Q: What is the target, and what is the starting design?

A: The target is ribosome hibernation promoting factor from unclassified Planctomycetota, possibly just one domain of it: MNLQLTCRYGELSDAVREYATRKAERLERRFDGIHGVEMILGVEGGKPKVEIIVSAVRGQKCVAGVTHEDLFGAIDLVVDKIDRQLKRLKDRLHEHHGKRPEPPAQTEE

The binder is a nanobody, numbered sequentially along its chain: QVQLQESGGGLVQPGGSLRLSCAASGSVSSINAEGWYRQPPGKQREWVATIPNNGRTQYADSVKGRFAISRDNAKNTVYLQMNDLKPEDTAVYYCNAVLVRGISWGQGTQVTVSS

Computed backbone of the complex, before any changes:
Amino acid sequence: MNLQLTCRYGELSDAVREYATRKAERLERRFDGIHGVEMILGVEGGKPKVEIIVSAVRGQKCVAGVTHEDLFGAIDLVVDKIDRQLKRLKDRLHEHHGKRPEPPAQTEE
Amino acid sequence: QVQLQESGGGLVQPGGSLRLSCAASGSVSSINAEGWYRQPPGKQREWVATIPNNGRTQYADSVKGRFAISRDNAKNTVYLQMNDLKPEDTAVYYCNAVLVRGISWGQGTQVTVSS
């Protein structure tokens, strides 16, 4: 898995890097077909903001962002959002239909 | 643990200028961003400006072009230069610091723009 951590406010502390890495690796363990994970850590409106972009099989992407009072809290919430999107994508890919139902969510904030 | 101390508030005429200071102490290396909020009389606290560690400043639309945030890293002090002040800028101004866990706040300093 290709993991990219981008910090838009400065340098990531070792603790934050380790936490974000563990959360991203959990996504890989739960879902086959992840090609890459980008996590962007920043500040918006004076609060921590975390965005995730997951690149998956068949050109699919899952995107989510959250703003939270706590950086670790923002990481937790945004990973939960991505996990739900990946679960829906996995369910749709297991359907053996020649037609597609509603497309998977590509951006969620 | 980070402690924040504001100073520089006061009474100023419309069109005037004022500079607020926010000195940080304690675990200052844990700060990811610093900034200012304000609470006008009878209103909710609102965001004003932020300076992240990388210096890429951000401003609320209501203060762009009039306010400038800056930091002196040697003094662990953040400044808010307020120019062309209006009665609407009257508020208690709070300094804050965004940490890995939570946000630390100062006690506030009153800014009054006489109408």

All structures and binding outcomes here are computed, not measured.

Q: How does the nanobody sit?

A: Its CDR1 and CDR2 gather around the target's loop residue Tyr9 and strand residue Val43. Framework residues Tyr37 and Trp47 meet the target's Gly45, while CDR3 reaches Pro48, the acidic Asp70, and helix residues Val16, Leu71 and Phe72.

Q: The first mutant combines N32Q, P52F and V98K. The binder's Asn32 and Pro52 lie against target Tyr9, and its Val98 against Pro48. Would it hold the target more firmly?

A: No, far less firmly, by prediction. No reliable pose emerges. Crowding at Tyr9 or a charge in a nonpolar spot could be responsible, but the swaps can't be separated.

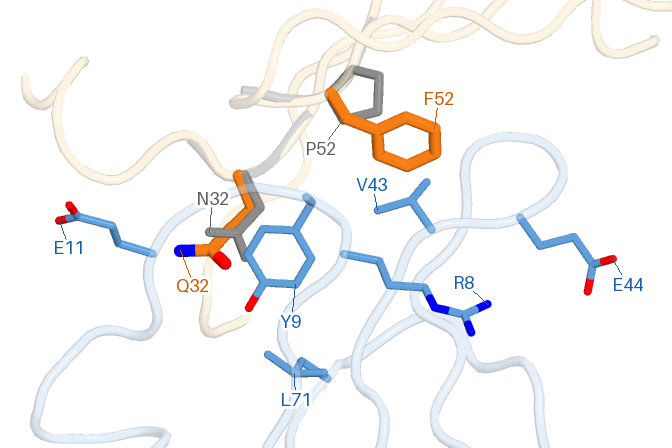
P52F and N32Q laid onto the earlier pose near Tyr9 and Val43, with old side chains gray, new ones orange and target residues blue. These views use one predicted model apiece and draw its polar contacts as dashes; only those that persist from model to model count as bonds in the text.

Q: How does V98L alone, lengthening that CDR3 side chain beside target Pro48, compare with the start?

A: It is predicted to bind about the same. Leucine also reaches Val43 and Lys47, but the binder loses Ala33's contact with Val43 and Arg101's salt bridge to Asp70, so gains and losses may cancel. The starting design stays.

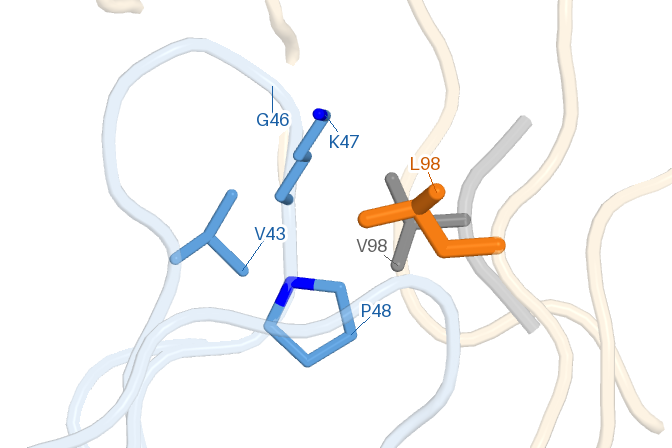
V98L with target Val43, Gly46, Lys47 and Pro48.

Q: In CDR3, Arg101 pairs with target Asp70 and leans on Phe72, while Gly102's backbone hydrogen-bonds to Asp70. Do R101Q and G102E make the binder stickier?

A: No, less sticky in the model, with no dependable pose. Removing a positive charge and adding a negative one probably suits this acidic loop poorly.

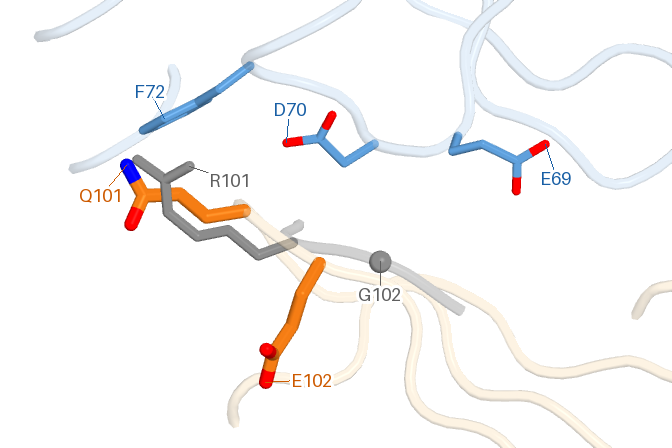
R101Q and G102E with target Glu69, Asp70 and Phe72.

Q: With P52L alone, replacing the CDR2 proline against target Tyr9, would the grip be firmer?

A: Yes, it is predicted to be firmer. Leucine keeps Tyr9 and also reaches Val43, plausibly filling the nonpolar space between them. This becomes the best design so far.

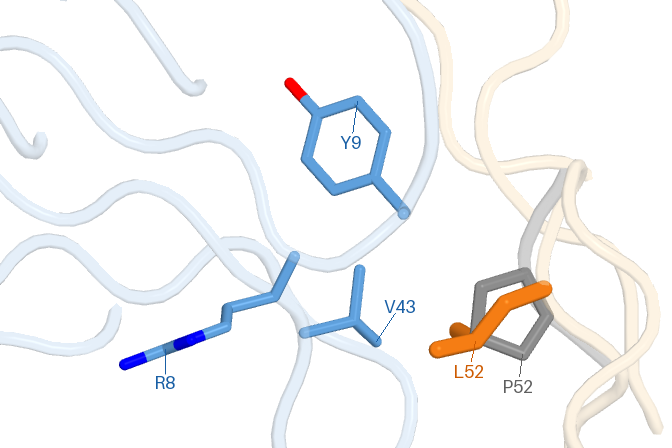
P52L with target Arg8, Tyr9 and Val43.

Q: Next are N53D and G102D. The binder's Asn53 now only grazes target Tyr9, and Gly102's backbone bonds to Asp70. How does this mutant compare?

A: Predicted binding is far weaker, and the pose is uncertain. An acid at 102 may again be repelled by Asp70, though N53D could contribute too.

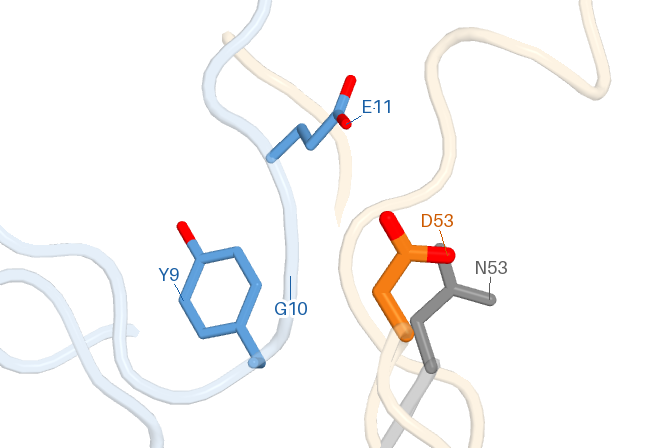
N53D with target Tyr9, Gly10 and Glu11.

Q: Does A33V, enlarging the CDR1 alanine that rests on target Val43, make it stickier?

A: No, it is computed to be less sticky. Valine touches the same residue, so the contacts don't explain the drop. Its branched side chain may fit awkwardly.

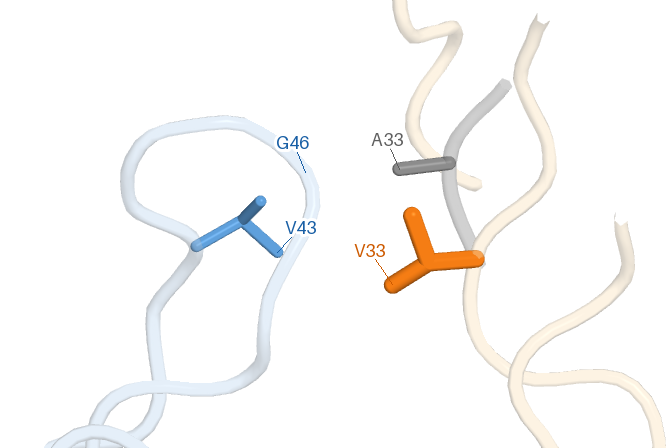
A33V with target Val43 and Gly46.

Q: The binder's Gln58 hydrogen-bonds to the backbone of target Val43. Would Q58L hold on more firmly?

A: No, much less firmly, the model says, and it finds no convincing pose. Leucine's side chain can't form that bond, which suggests the glutamine anchors CDR2 to the strand.

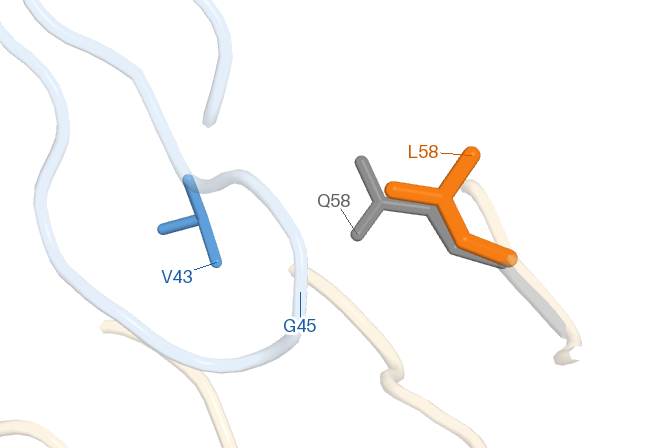
Q58L laid onto the earlier pose, with target Val43 and Gly45.

Q: What about N53S, V98L and V100E together? The binder's Asn53 brushes target Tyr9, Val98 meets Pro48, and Val100 meets Phe72.

A: This mutant is predicted to bind more tightly and becomes the best design so far. Ser53 hydrogen-bonds to Tyr9's backbone, and Leu98 covers Val43, Lys47 and Pro48, although Ala33 loses its hold on Val43. Glu100 bonds to Ser13 and lies along Val16, apparently using both its polar tip and its carbon stem. No single swap can take the credit.

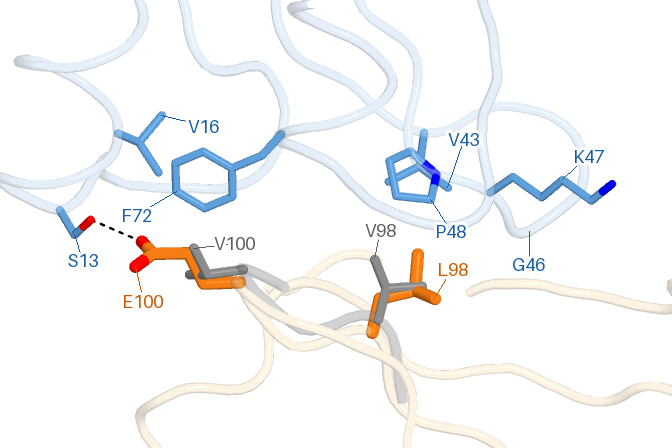
V100E and V98L with target Ser13, Val16, Val43, Lys47, Pro48 and Phe72.

Q: The binder's Arg56 is in faint contact with target Arg8, as Gly102 now is with Asp70. Do R56G and G102R make it stickier?

A: Yes, stickier by prediction, and both swaps join the best design so far. Gly56 makes no lasting contact, Arg102 just skims Glu69, and the binder's Tyr37 and Leu98 gain Gly46. Moving positive charge away from Arg8 and toward the acidic loop may help, but the direct contacts explain little.

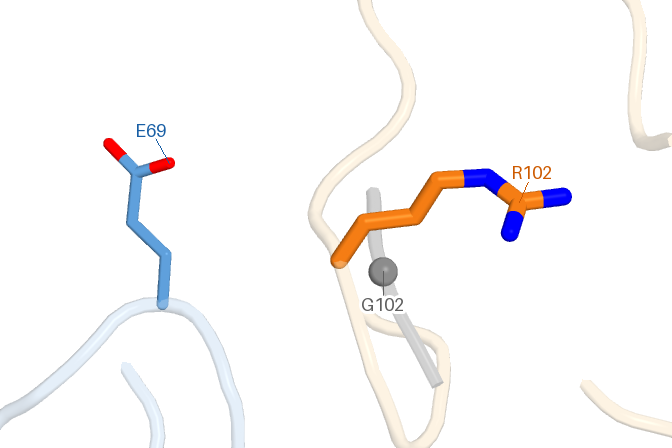
G102R with target Glu69.

Q: The binder's Leu52 spans target Tyr9 and Val43. Would L52S give a firmer hold?

A: No, the predicted hold is far weaker. Serine keeps Tyr9 but loses Val43, supporting the idea that this space needs nonpolar bulk.

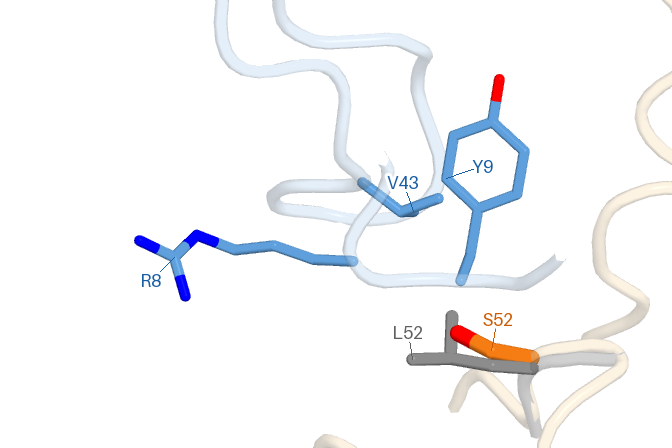
L52S with target Arg8, Tyr9 and Val43.

Q: How does I103V, shortening the CDR3 isoleucine against target Glu69, compare with the best design so far?

A: It is expected to bind more weakly. Valine hardly reaches Glu69, and the binder's Tyr37 and Leu98 lose their packing against Gly46, though Tyr37 gains a hydrogen bond to its backbone. The extra carbon seems to keep this region snug.

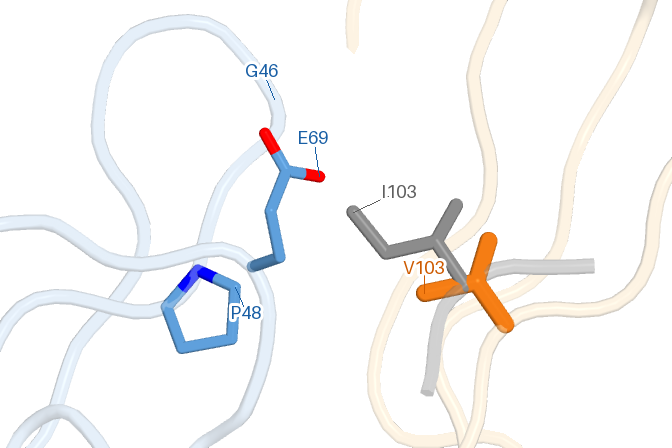
I103V with target Gly46, Pro48 and Glu69.

Q: Now L52F, N54R and E100Q. The binder's Leu52 bridges target Tyr9 and Val43, Asn54 bonds to the backbone at Arg8 and Tyr9, and Glu100 engages Ser13, Val16, Leu71 and Phe72. Is this stickier?

A: No, far less sticky in the prediction. Phe52 keeps both partners, but Arg54 only grazes the Tyr9 loop, and the binder's Ser53 loses its bonds there too. Gln100 trades the old contacts for a bond to Glu11's backbone. Disruption of both CDRs is the likely cause, with no swap isolated.

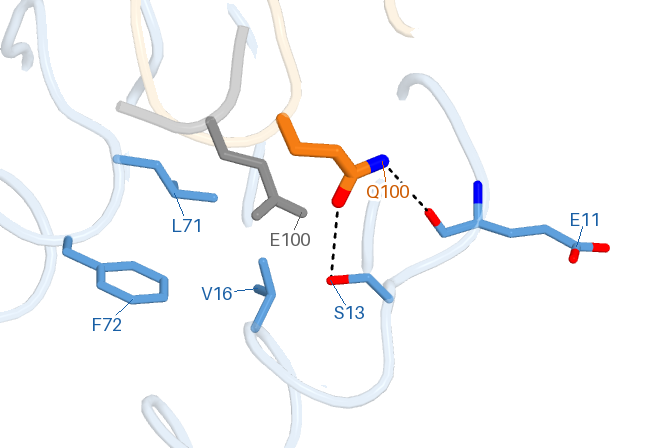
E100Q with target Glu11, Ser13, Val16, Leu71 and Phe72.

Q: The binder's Arg101 forms a salt bridge with target Asp70 and rests on Phe72. Would R101N alone hold more firmly?

A: No, far less firmly, as modelled. The short, neutral asparagine keeps Phe72 but loses the salt bridge. The binder also loses Ser53's backbone bond to Tyr9 and Leu98's contact with Gly46, so arginine may steady the whole pose.

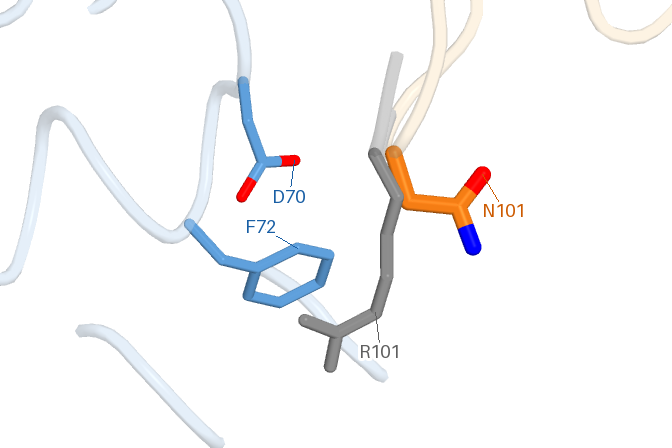
R101N with target Asp70 and Phe72.

Q: How does S53N fare, restoring asparagine where the binder's serine hydrogen-bonds to target Tyr9's backbone?

A: Predicted binding is about the same, so serine stays. Asparagine makes only glancing contact, suggesting those bonds add little. Since V98L was also neutral, V100E looks the likeliest source of their joint gain, though it is never tested alone.

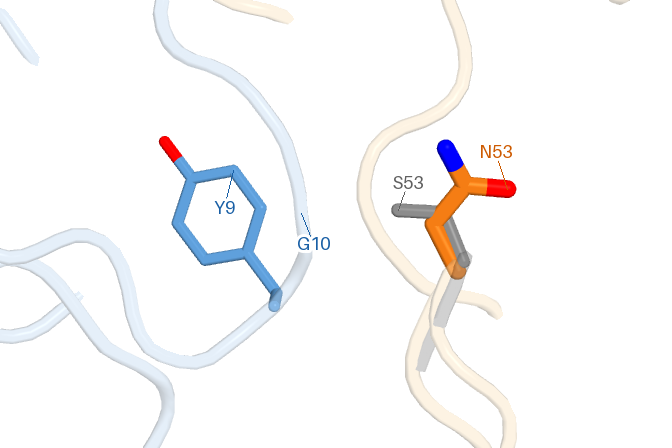
S53N with target Tyr9 and Gly10.

Q: The binder's Ala33 lightly touches target Val43, Thr50 brushes Val43 and Gly46, and Arg101 holds Asp70 and Phe72. Do A33T, T50R and R101Y make it stickier?

A: No, it is predicted to be much less sticky, without a trustworthy pose. Losing the charge at 101 and adding bulk near Val43 are both plausible causes.

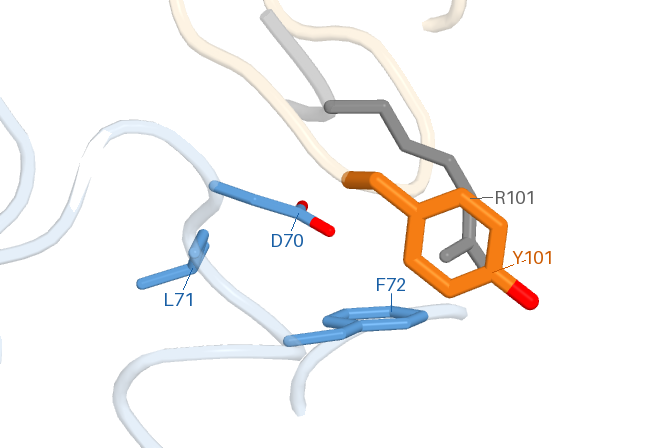
R101Y with target Asp70, Leu71 and Phe72.

Q: Would T50S, L52V and L99M strengthen the hold? The binder's Thr50 skims target Val43 and Gly46, Leu52 sits against Tyr9 and Val43, and Leu99 grazes Glu69.

A: No, the computed hold is far weaker. Val52 retains both partners, but Ser50 only brushes Gly46 and Met99 has no stable contact. The binder's Tyr37 and Leu98 stop packing against Gly46, and Ser53 loses a bond to Tyr9. The smaller side chains may loosen the fit, though the blame can't be divided.

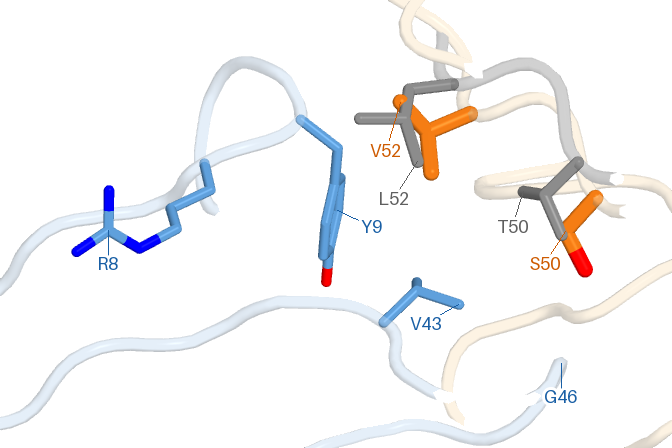
L52V and T50S with target Arg8, Tyr9, Val43 and Gly46.

Q: How does N32I, replacing the CDR1 asparagine against target Tyr9, compare with the best design so far?

A: It is expected to bind about equally well and isn't kept. Isoleucine also meets Tyr9, so either side chain seems able to cover the ring. The binder's Ala33 regains Val43 and Asn54 gains Gly10, while Leu98 loses Gly46.

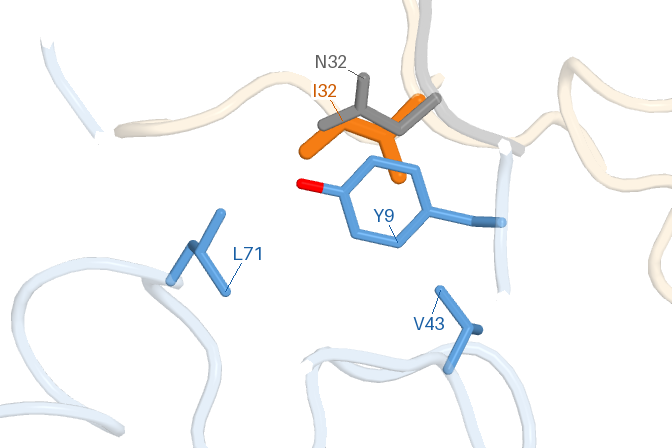
N32I with target Tyr9, Val43 and Leu71.

Q: Do L52N, L98I and R101F make it stickier? The binder's Leu52 joins target Tyr9 and Val43, Leu98 covers Val43 and Gly46 through Pro48, and Arg101 meets Asp70 and Phe72.

A: No, far less sticky by prediction, and no pose is credible. A polar residue at 52 and a neutral one at 101 each echo a damaging single swap, while L98I's role is unknown.

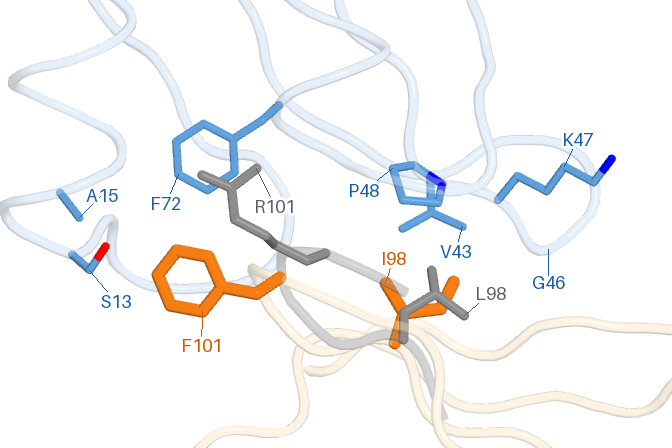
L98I and R101F with target Val43, Gly46, Lys47, Pro48 and Phe72.

Q: Which design is best overall?

A: The one carrying P52L, N53S, R56G, V98L, V100E and G102R, predicted to bind far better than the start, with a confidently modelled interface: QVQLQESGGGLVQPGGSLRLSCAASGSVSSINAEGWYRQPPGKQREWVATILSNGGTQYADSVKGRFAISRDNAKNTVYLQMNDLKPEDTAVYYCNALLERRISWGQGTQVTVSS

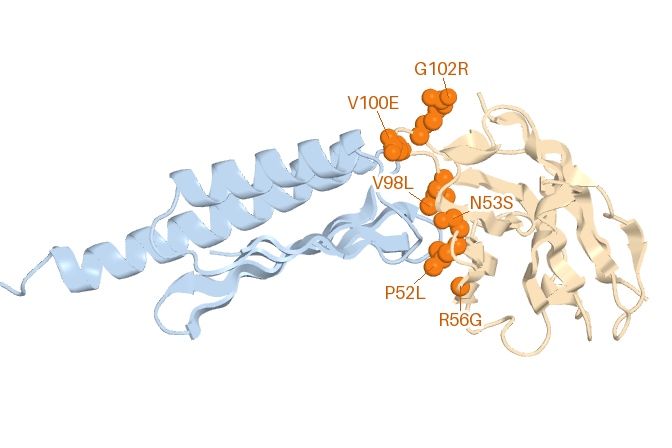
The final complex, with the target pale blue, the binder pale orange and side chains that differ from the start as orange spheres.

Q: What does this target want from a binder?

A: The predictions most clearly favor leucine at binder position 52, between target Tyr9 and Val43; glutamine at 58, bonding to Val43's backbone; and arginine at 101, against Asp70 and Phe72. They also prefer isoleucine to valine at 103, and alanine to valine at 33.

With less direct support, they favor Asn54 along the Tyr9 loop, Glu100 reaching Ser13 and the helices, and Gly56 together with Arg102. The binder's Tyr37, Trp47 and Leu98 cover the target's Gly45 to Pro48 stretch, with valine also serving at 98, and positions 32 and 53 tolerate some change.

They disfavor a small polar residue at 52, losing the hydrogen bond at 58 or the charge at 101, and probably an acid at 102, beside the target's Glu69 and Asp70.